A binder for this site on holo-[acyl-carrier-protein] synthase from Peptostreptococcus had to cover exposed aliphatic side chains on helices and strands while accommodating the acids, bases and backbone groups scattered among them. Burying nonpolar surface generally favors association, but polar groups that lose their water need new partners.

The target sequence was: MDIYGIGTDIIEIERIKNSLNKNLRLLDKMFSTEELIVLKEKNYKAESVAGNFSAKEAVVKSVGTGLRGFNLKDVQILRNDLNMPIVVPVGKFRNFLKEINVVDIKITISHSKNYATATAIALKK

The starting design, a 64-residue minibinder with two helices joined by a loop, was: MTAEEQLAYIDEKLRRNRAMAREARRTAGDGGQTPEERRLLARWIRRALRVLREEAREIREENQ

This is the structural model for those sequences.
């Protein structure tokens, strides 16, 4: 199994906090319902929201070049039984991964007081 | 938001989640998701549907 690509993203947690204060509906535009359940379990903490969003951006970067036609909600960042972040692609994003033979995407999420970051590694056969 | 608006919003999410479940079933085994991704998607879809139905029930009961 080979590396197709790698992506990373970093975001200011305060930027997320300010955006949410201005538009509470922003969460619904950024995240699927399943992701909102994950974030609800984390009490919608700004660092958790920022972490999940940065993971989506890292994933998009890992599979290439400013991809068009995807709903960011289709790049789902959920949790497995060990509470580790996992990418679950759906919709048009899932179909794109099939076309480019990406069979899995590994991610990690970290944050400090002021920043959230994520790294994604897209794998192909 | 009014109760009617809240319920309409929940109905939209229910439709989207049900459509996602149907698509996942339709495309099972076509290589677009790993088995683990598919299993976890199904689990989170079921959890989301349960939460959405409970929220809708509570809104209706509060507005009887």
């Amino acid at each position: 199994m080979d590396i197709y690509g790698i992506g990373t993203d970093i975001i200011e947690i305060e930027r997320i906090k300010n955006s949410l204060n201005k538009n509470l509906r922003l969460l619904d535009k950024m995240f699927s319902t399943e992701e909102l359940i994950v974030l609800k379990e984390k009490n919608y903490k700004a660092e958790s929201v920022a972490g999940n969003f940065s993971a989506k951006e890292a994933v998009v970067k890992s599979v290439g070049t400013g991809l068009r036609g995807f709903n960011l909600k289709d790049v789902q960042i959920l949790r497995n039984d060990l509470n580790m972040p996992i990418v679950v692609p759906v919709g048009k994003f899932r179909n794109f991964l099939k076309e480019i033979n990406v069979v899995d995407i590994k991610i990690t999420i970290s944050h400090s007081k002021n920043y959230a970051t994520a790294t994604a590694i897209a794998l192909k056969k | 938001m009014t109760a009617e608006e809240q319920l309409a919003y929940i109905d939209e999410k229910l439709r989207r989640n049900r459509a996602m479940a149907r698509e996942a079933r339709r495309t099972a085994g076509d290589g677009g998701q790993t088995p683990e991704e598919r299993r976890l998607l199904a689990r989170w879809i079921r959890r989301a549907l349960r939460v959405l139905r409970e929220e809708a029930r509570e809104i209706r009961e509060e507005n009887q």

All structures and effects on binding described here were predicted by computation, and none was measured. Each round made replacements in the current lead, the best binder design up to that point, and was judged against it.

## Round 1: A48G

A48G was computed to be strongly unfavorable. Ala48, in the binder's second helix, had rested against target Glu34, whereas the glycine variant could not be placed with confidence. Losing the methyl group probably cost both packing and helix stability.

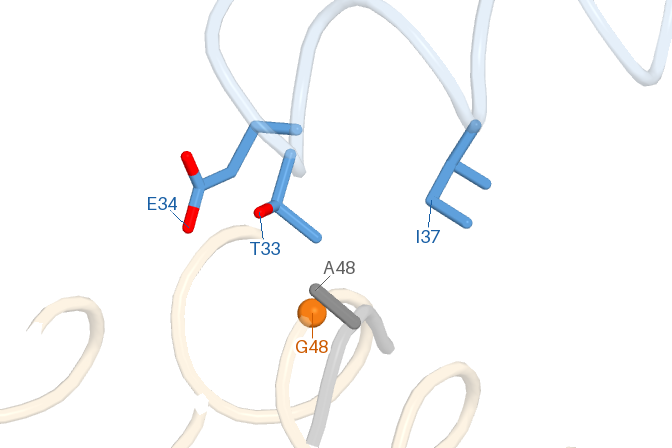
A48G laid onto the earlier pose near target Thr33, Glu34 and Ile37, with the old side chain gray, the new one orange and target residues blue. Here and below, any dashes link polar atoms that lie close in one sampled model; some don't hold up in repeat predictions, and the text doesn't count them.

## Round 2: R47K

R47K far outperformed the starting design in silico and became the current lead. Lys47, in the second helix, kept the arginine's salt bridge to target Glu41 and also packed against that residue and Ile37. Binder Ala48 and Val51 gained contacts with target Ile37 and Lys40, respectively, while binder Leu41 lost target Val90 and binder Leu52 lost target Thr33. The slimmer cation may have let the helix settle more favorably.

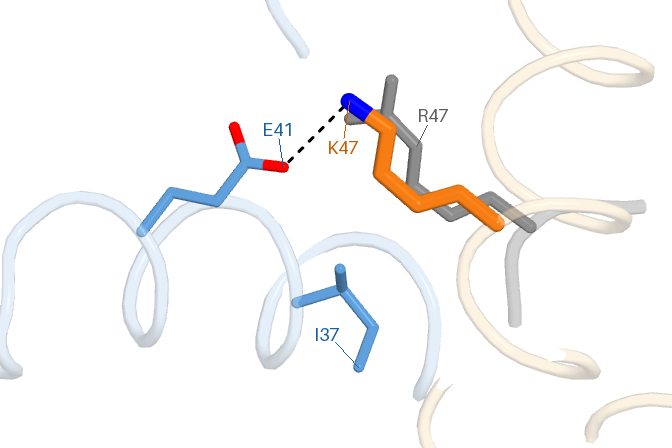
R47K beside target Ile37 and Glu41.

## Round 3: R43W

R43W was expected to hurt binding severely. From the second helix, Arg43 had formed a salt bridge with target Asp81 and a hydrogen bond to the backbone of target Arg79. No reliable pose emerged with tryptophan, whose bulky, neutral ring presumably could not reproduce this pairing.

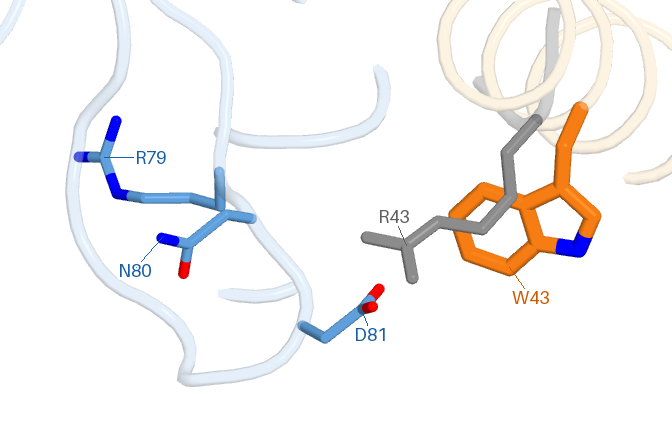
R43W overlaid on the earlier pose near target Arg79, Asn80 and Asp81.

## Round 4: E37K

E37K underperformed the current lead by a wide margin in silico. Binder Glu37, early in the second helix, had lain against target Val88 and near the like charge of Asp104. Charge reversal might seem to suit that setting, but the variant's placement was uncertain, leaving no contacts to explain the result.

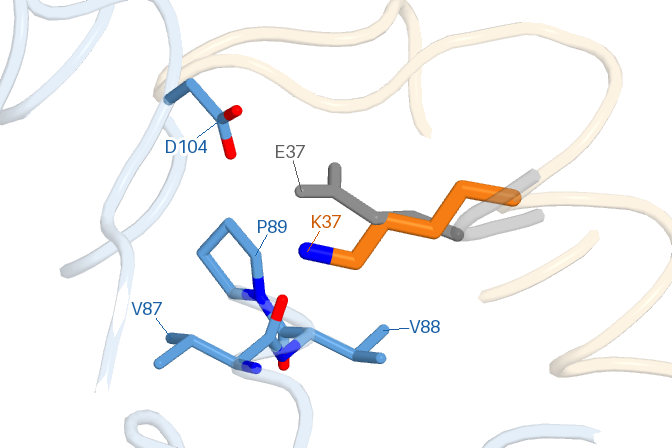
E37K overlaid on the earlier pose near target Val88 and Asp104.

## Round 5: Q33L

Computation rated Q33L highly unfavorable. Gln33, in the binder's loop, had hydrogen-bonded to the backbone of target Pro89 and leaned on target Arg94. A leucine side chain cannot make that bond, which may be why no dependable complex was obtained.

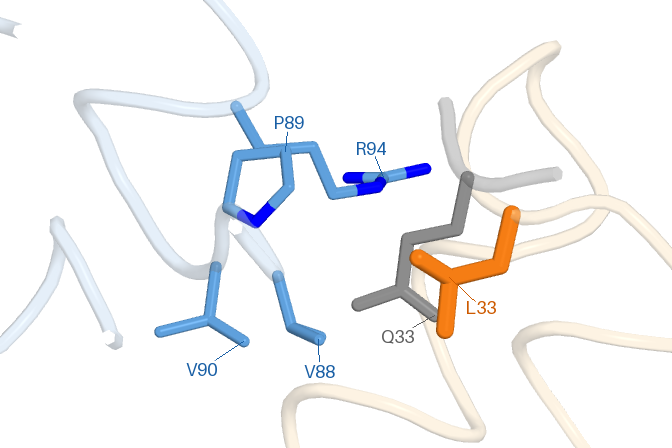
Q33L overlaid on the earlier pose near target Pro89 and Arg94.

## Round 6: K13Q

K13Q was expected to hurt considerably. Lys13, in the binder's first helix, had paired with target Asp28 and packed against target Leu36. The glutamine variant lacked a well-defined pose, suggesting that a neutral amide was a poor substitute for the long, charged side chain.

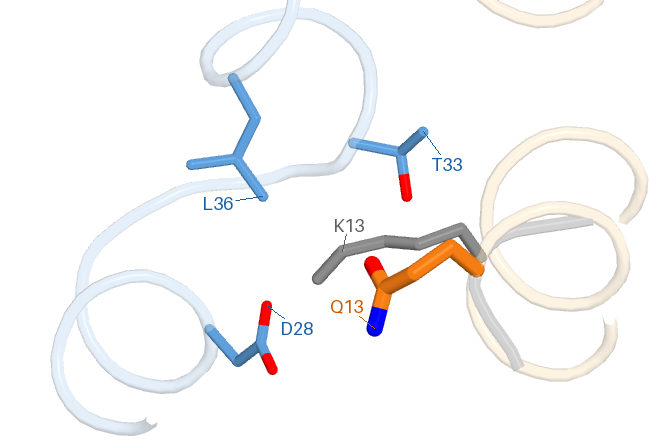
K13Q overlaid on the earlier pose near target Asp28 and Leu36.

## Round 7: W44R

With W44R, the design underperformed badly in silico. Trp44, in the second helix, had contacted target Glu34, Ile37, Val38, Glu41 and Leu78 while hydrogen-bonding to the backbone of Arg79. The arginine variant could not be reliably positioned. Arginine can donate hydrogen bonds, but probably could not supply the indole's broad nonpolar face.

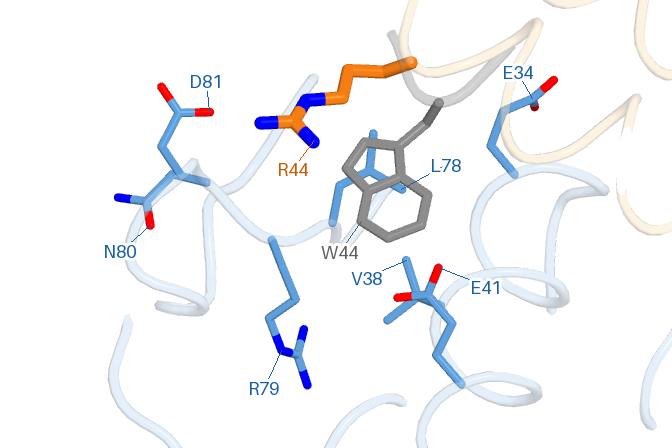
W44R overlaid on the earlier pose near target Glu34, Val38, Glu41, Leu78 and Arg79.

## Round 8: E36V

E36V was computed to be very unfavorable. Binder Glu36 had touched target Ile86, a seemingly suitable neighbor for valine, yet no trustworthy pose resulted. That contact did not explain the loss, although a β-branched residue may have destabilized the start of the second helix.

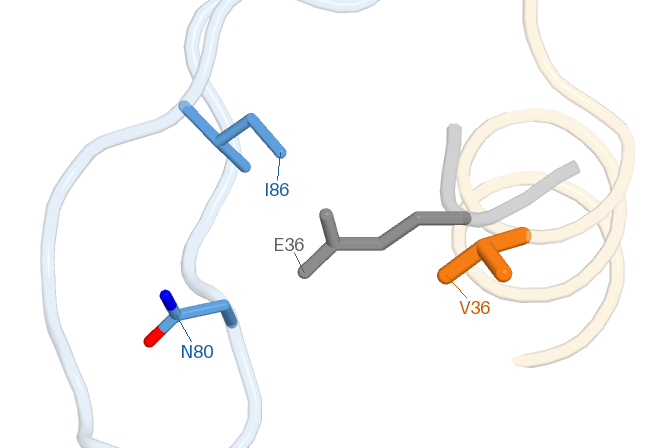
E36V overlaid on the earlier pose near target Asn80 and Ile86.

## Round 9: R16E/T27E

The double replacement R16E/T27E was expected to hurt greatly. In the first helix, Arg16 had formed a salt bridge with target Asp28 while lying near target Lys73, and Thr27 had packed against target Arg94. The variant had no convincing placement. Repulsion from Asp28 was plausible, but the two effects could not be separated.

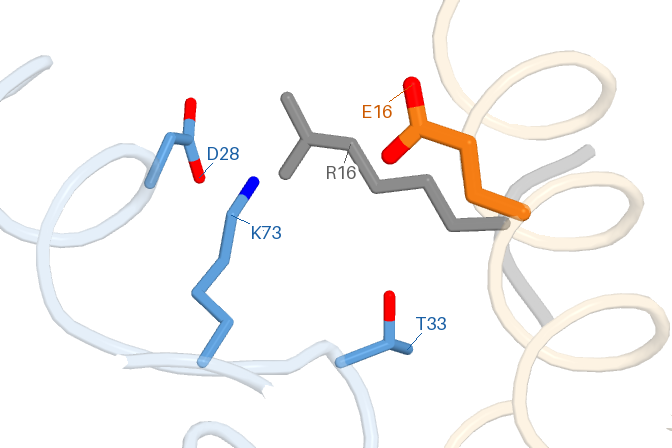
R16E overlaid on the earlier pose near target Asp28, Thr33 and Lys73.

## Round 10: K13N

In silico, K13N greatly underperformed the current lead. Asparagine lacks the charge and reach with which binder Lys13 had engaged target Asp28 and Leu36, and the complex was again poorly defined. The two amide replacements together pointed to a preference for lysine.

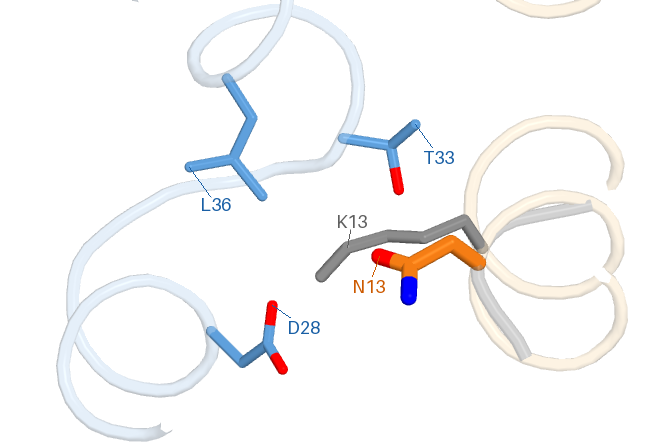
K13N overlaid on the earlier pose near target Asp28 and Leu36.

## Round 11: E37Q

E37Q was computed to be favorable and joined R47K in the current lead. Binder Gln37 retained the packing against target Val88 and added hydrogen bonds to target Asp104 and the Val87 backbone. The amide probably relieved charge repulsion and supplied a donor while preserving glutamate's shape, which lysine had not done.

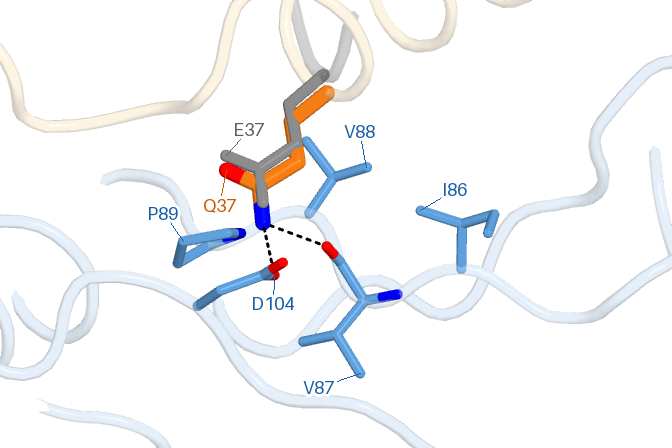
E37Q beside target Val87, Val88 and Asp104.

## Round 12: G32W/W44L

G32W/W44L underperformed heavily in silico. In the binder's loop, Gly32 had only grazed the target, whereas Trp32 lay against target Leu97, Lys98, Val102 and Val103. Binder Leu44 kept only target Glu34 and Leu78 and lacked the backbone hydrogen bond. Elsewhere, binder Arg16 gained contacts with target Lys73 and Asp74, while the loop lost a hydrogen bond to target Lys98 and some packing on Arg94. Removing Trp44 may have outweighed the gains, but neither replacement was tested alone.

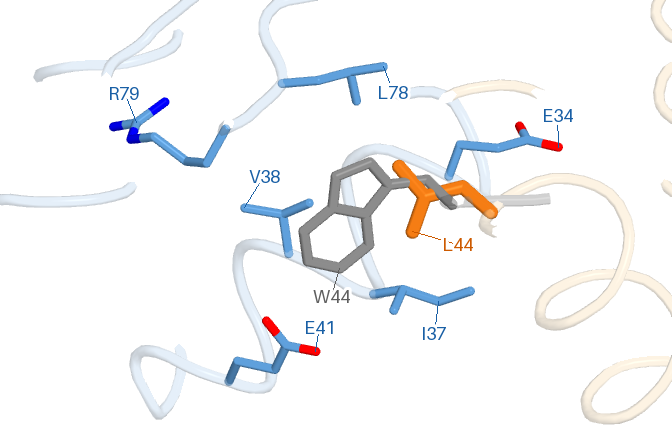
W44L beside target Glu34, Ile37, Val38, Glu41, Leu78 and Arg79.

## Round 13: R16E

On its own, R16E was computed to be markedly unfavorable. In this lead, binder Arg16 merely sat near the like charge of target Lys73, yet glutamate found no stable partner. The hydrogen bonds from binder Asn17 to target Glu34 and from the binder's Asp30 backbone to target Lys98 disappeared, as did the packing of binder Ala48 on target Ile37, suggesting a wider disturbance.

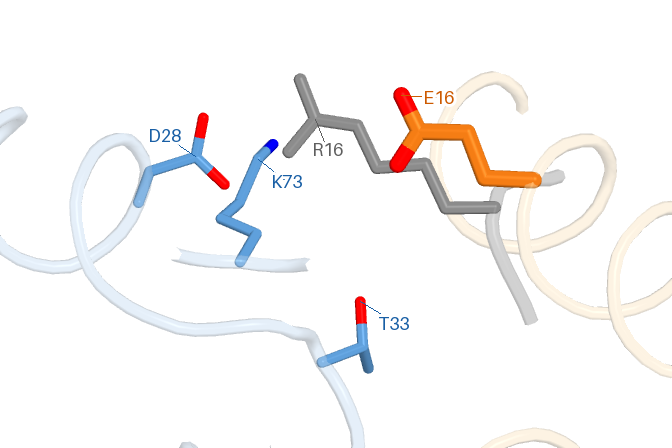
R16E beside target Asp28, Thr33 and Lys73.

## Round 14: Q37S

Q37S was expected to hurt substantially. Binder Gln37 had linked target Val87, Val88 and Asp104, and the serine variant gave no credible pose. Although polar, serine was probably too short to span those partners.

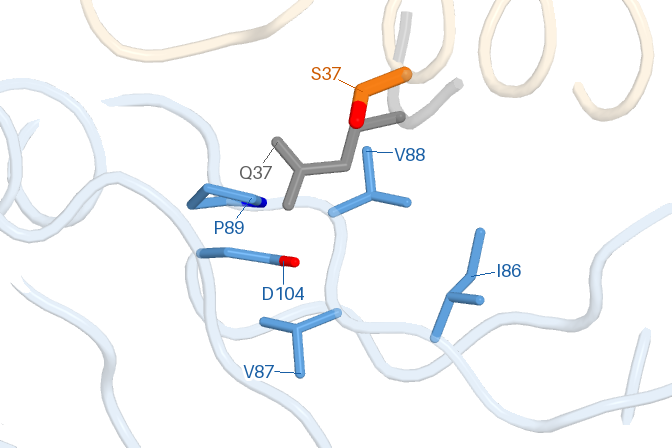
Q37S beside target Val87, Val88 and Asp104.

## Round 15: L40V

L40V outperformed the current lead in silico and was carried forward. In the second helix, Leu40 had packed against target Arg79, Asn80 and Ile86, and valine exchanged Arg79 for Leu78. Binder Glu36 gained a hydrogen bond to target Asn80, although binder Lys13 lost its salt bridge to target Asp28. The smaller side chain may have fitted the target's strands more closely.

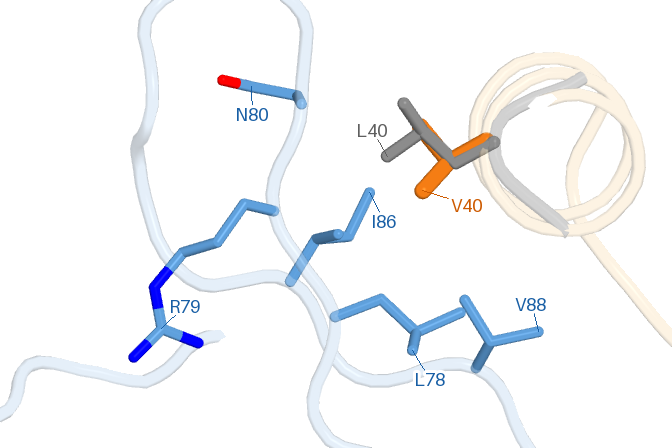
L40V beside target Leu78, Arg79, Asn80 and Ile86.

## Round 16: R16E

Repeated on the lead containing Val40, R16E was again computed to be strongly unfavorable. Binder Arg16 had still been near target Lys73, but reversing its charge left the binding arrangement unresolved. The contacts offered no explanation.

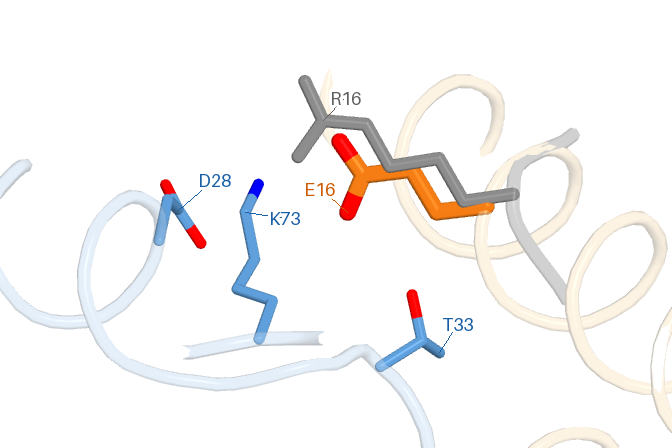
R16E overlaid on the earlier pose near target Asp28, Thr33 and Lys73.

## Round 17: R16E/N17A

R16E/N17A was expected to help, and both replacements entered the current lead. Binder Glu16 now hydrogen-bonded to target Thr33, while its neighbor Ala17 gave up asparagine's bond to target Glu34 and scarcely met the surface. Binder Lys13 regained its salt bridge with target Asp28, and binder Arg43 lost its own with target Asp81. Only N17A distinguished this variant from the preceding one, so alanine may have allowed the first helix to accommodate Glu16. Whether N17A would help alone remained untested.

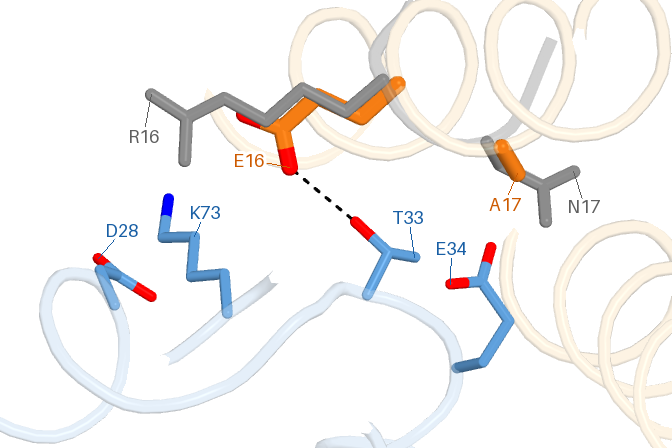
R16E/N17A beside target Asp28, Thr33, Glu34 and Lys73.

## Round 18: Q37V/K47Y

Q37V/K47Y underperformed sharply in silico. The replacements removed the amide that bonded to target Val87 and Asp104 and the charge that paired with target Glu41, and no secure pose was found. Either loss, or both, could have been responsible.

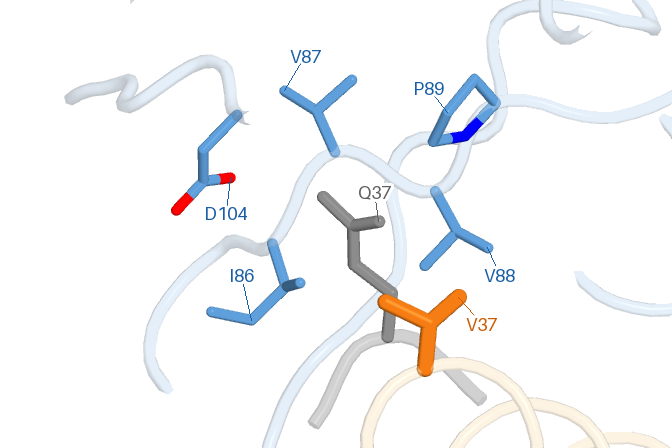
Q37V overlaid on the earlier pose near target Val87, Val88 and Asp104.

## Round 19: M20S

M20S was computed to be roughly neutral and was not retained. Met20, in the first helix, had packed against target Glu34 and Val90, whereas serine hydrogen-bonded to Glu34. Binder Leu41 also reached target Glu34, and binder Arg43 recovered its salt bridge with target Asp81. These gains may have offset the lost packing.

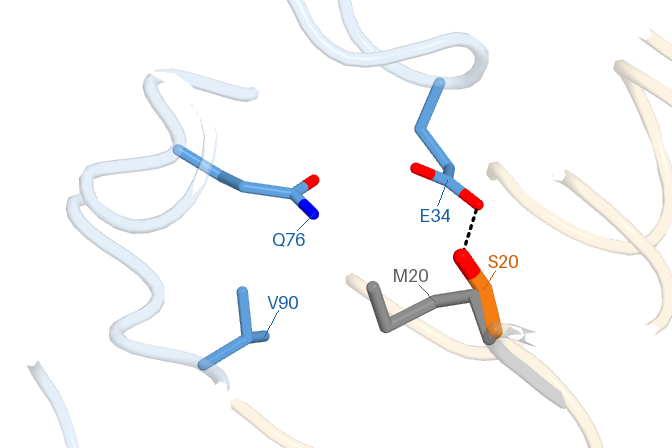
M20S beside target Glu34, Gln76 and Val90.

## The resulting design and the target's preferences

The best design carried R16E/N17A/E37Q/L40V/R47K, far outperformed the start in silico and had a confidently predicted interface. Its sequence was: MTAEEQLAYIDEKLREARAMAREARRTAGDGGQTPEQRRVLARWIRKALRVLREEAREIREENQ

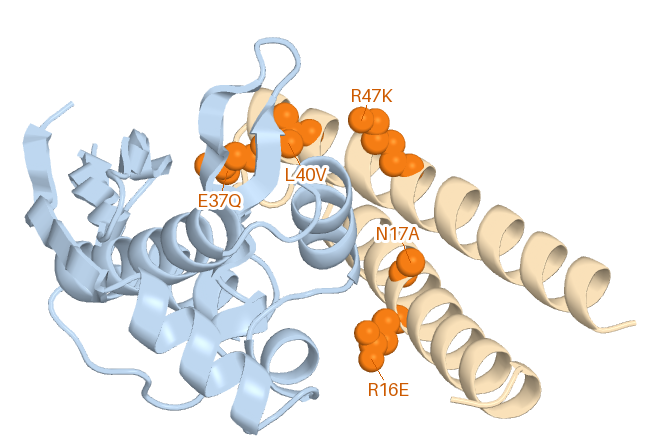
The final complex, with the target pale blue, the binder pale orange and side chains that differ from the start as orange spheres.

The predictions favored a second helix built around a broad aromatic donor, Trp44, which joined the target's helical surface to its strands. Compact nonpolar side chains suited the flanking binder positions, with valine at 40 and alanine at 48. Around this center, the preferred binder residues were glutamines at 33 and 37 to bond with the target backbone, lysines at 13 and 47 to meet target Asp28 and Glu41, and Glu36 and Arg43 to engage target Asn80 and the Arg79 backbone. Binder Asp30 paired with target Arg94 and Lys98 but was never varied, while binder position 20 tolerated either methionine or serine.

The same predictions argued against neutral amides at binder position 13, glycine at 48, arginine at 44, and the hydrophobic residues tried at 33, 36 and 43. Nearby charge alone was a poor guide: position 37 preferred glutamine to glutamate, lysine or serine, and glutamate at 16 was favored only alongside alanine at 17.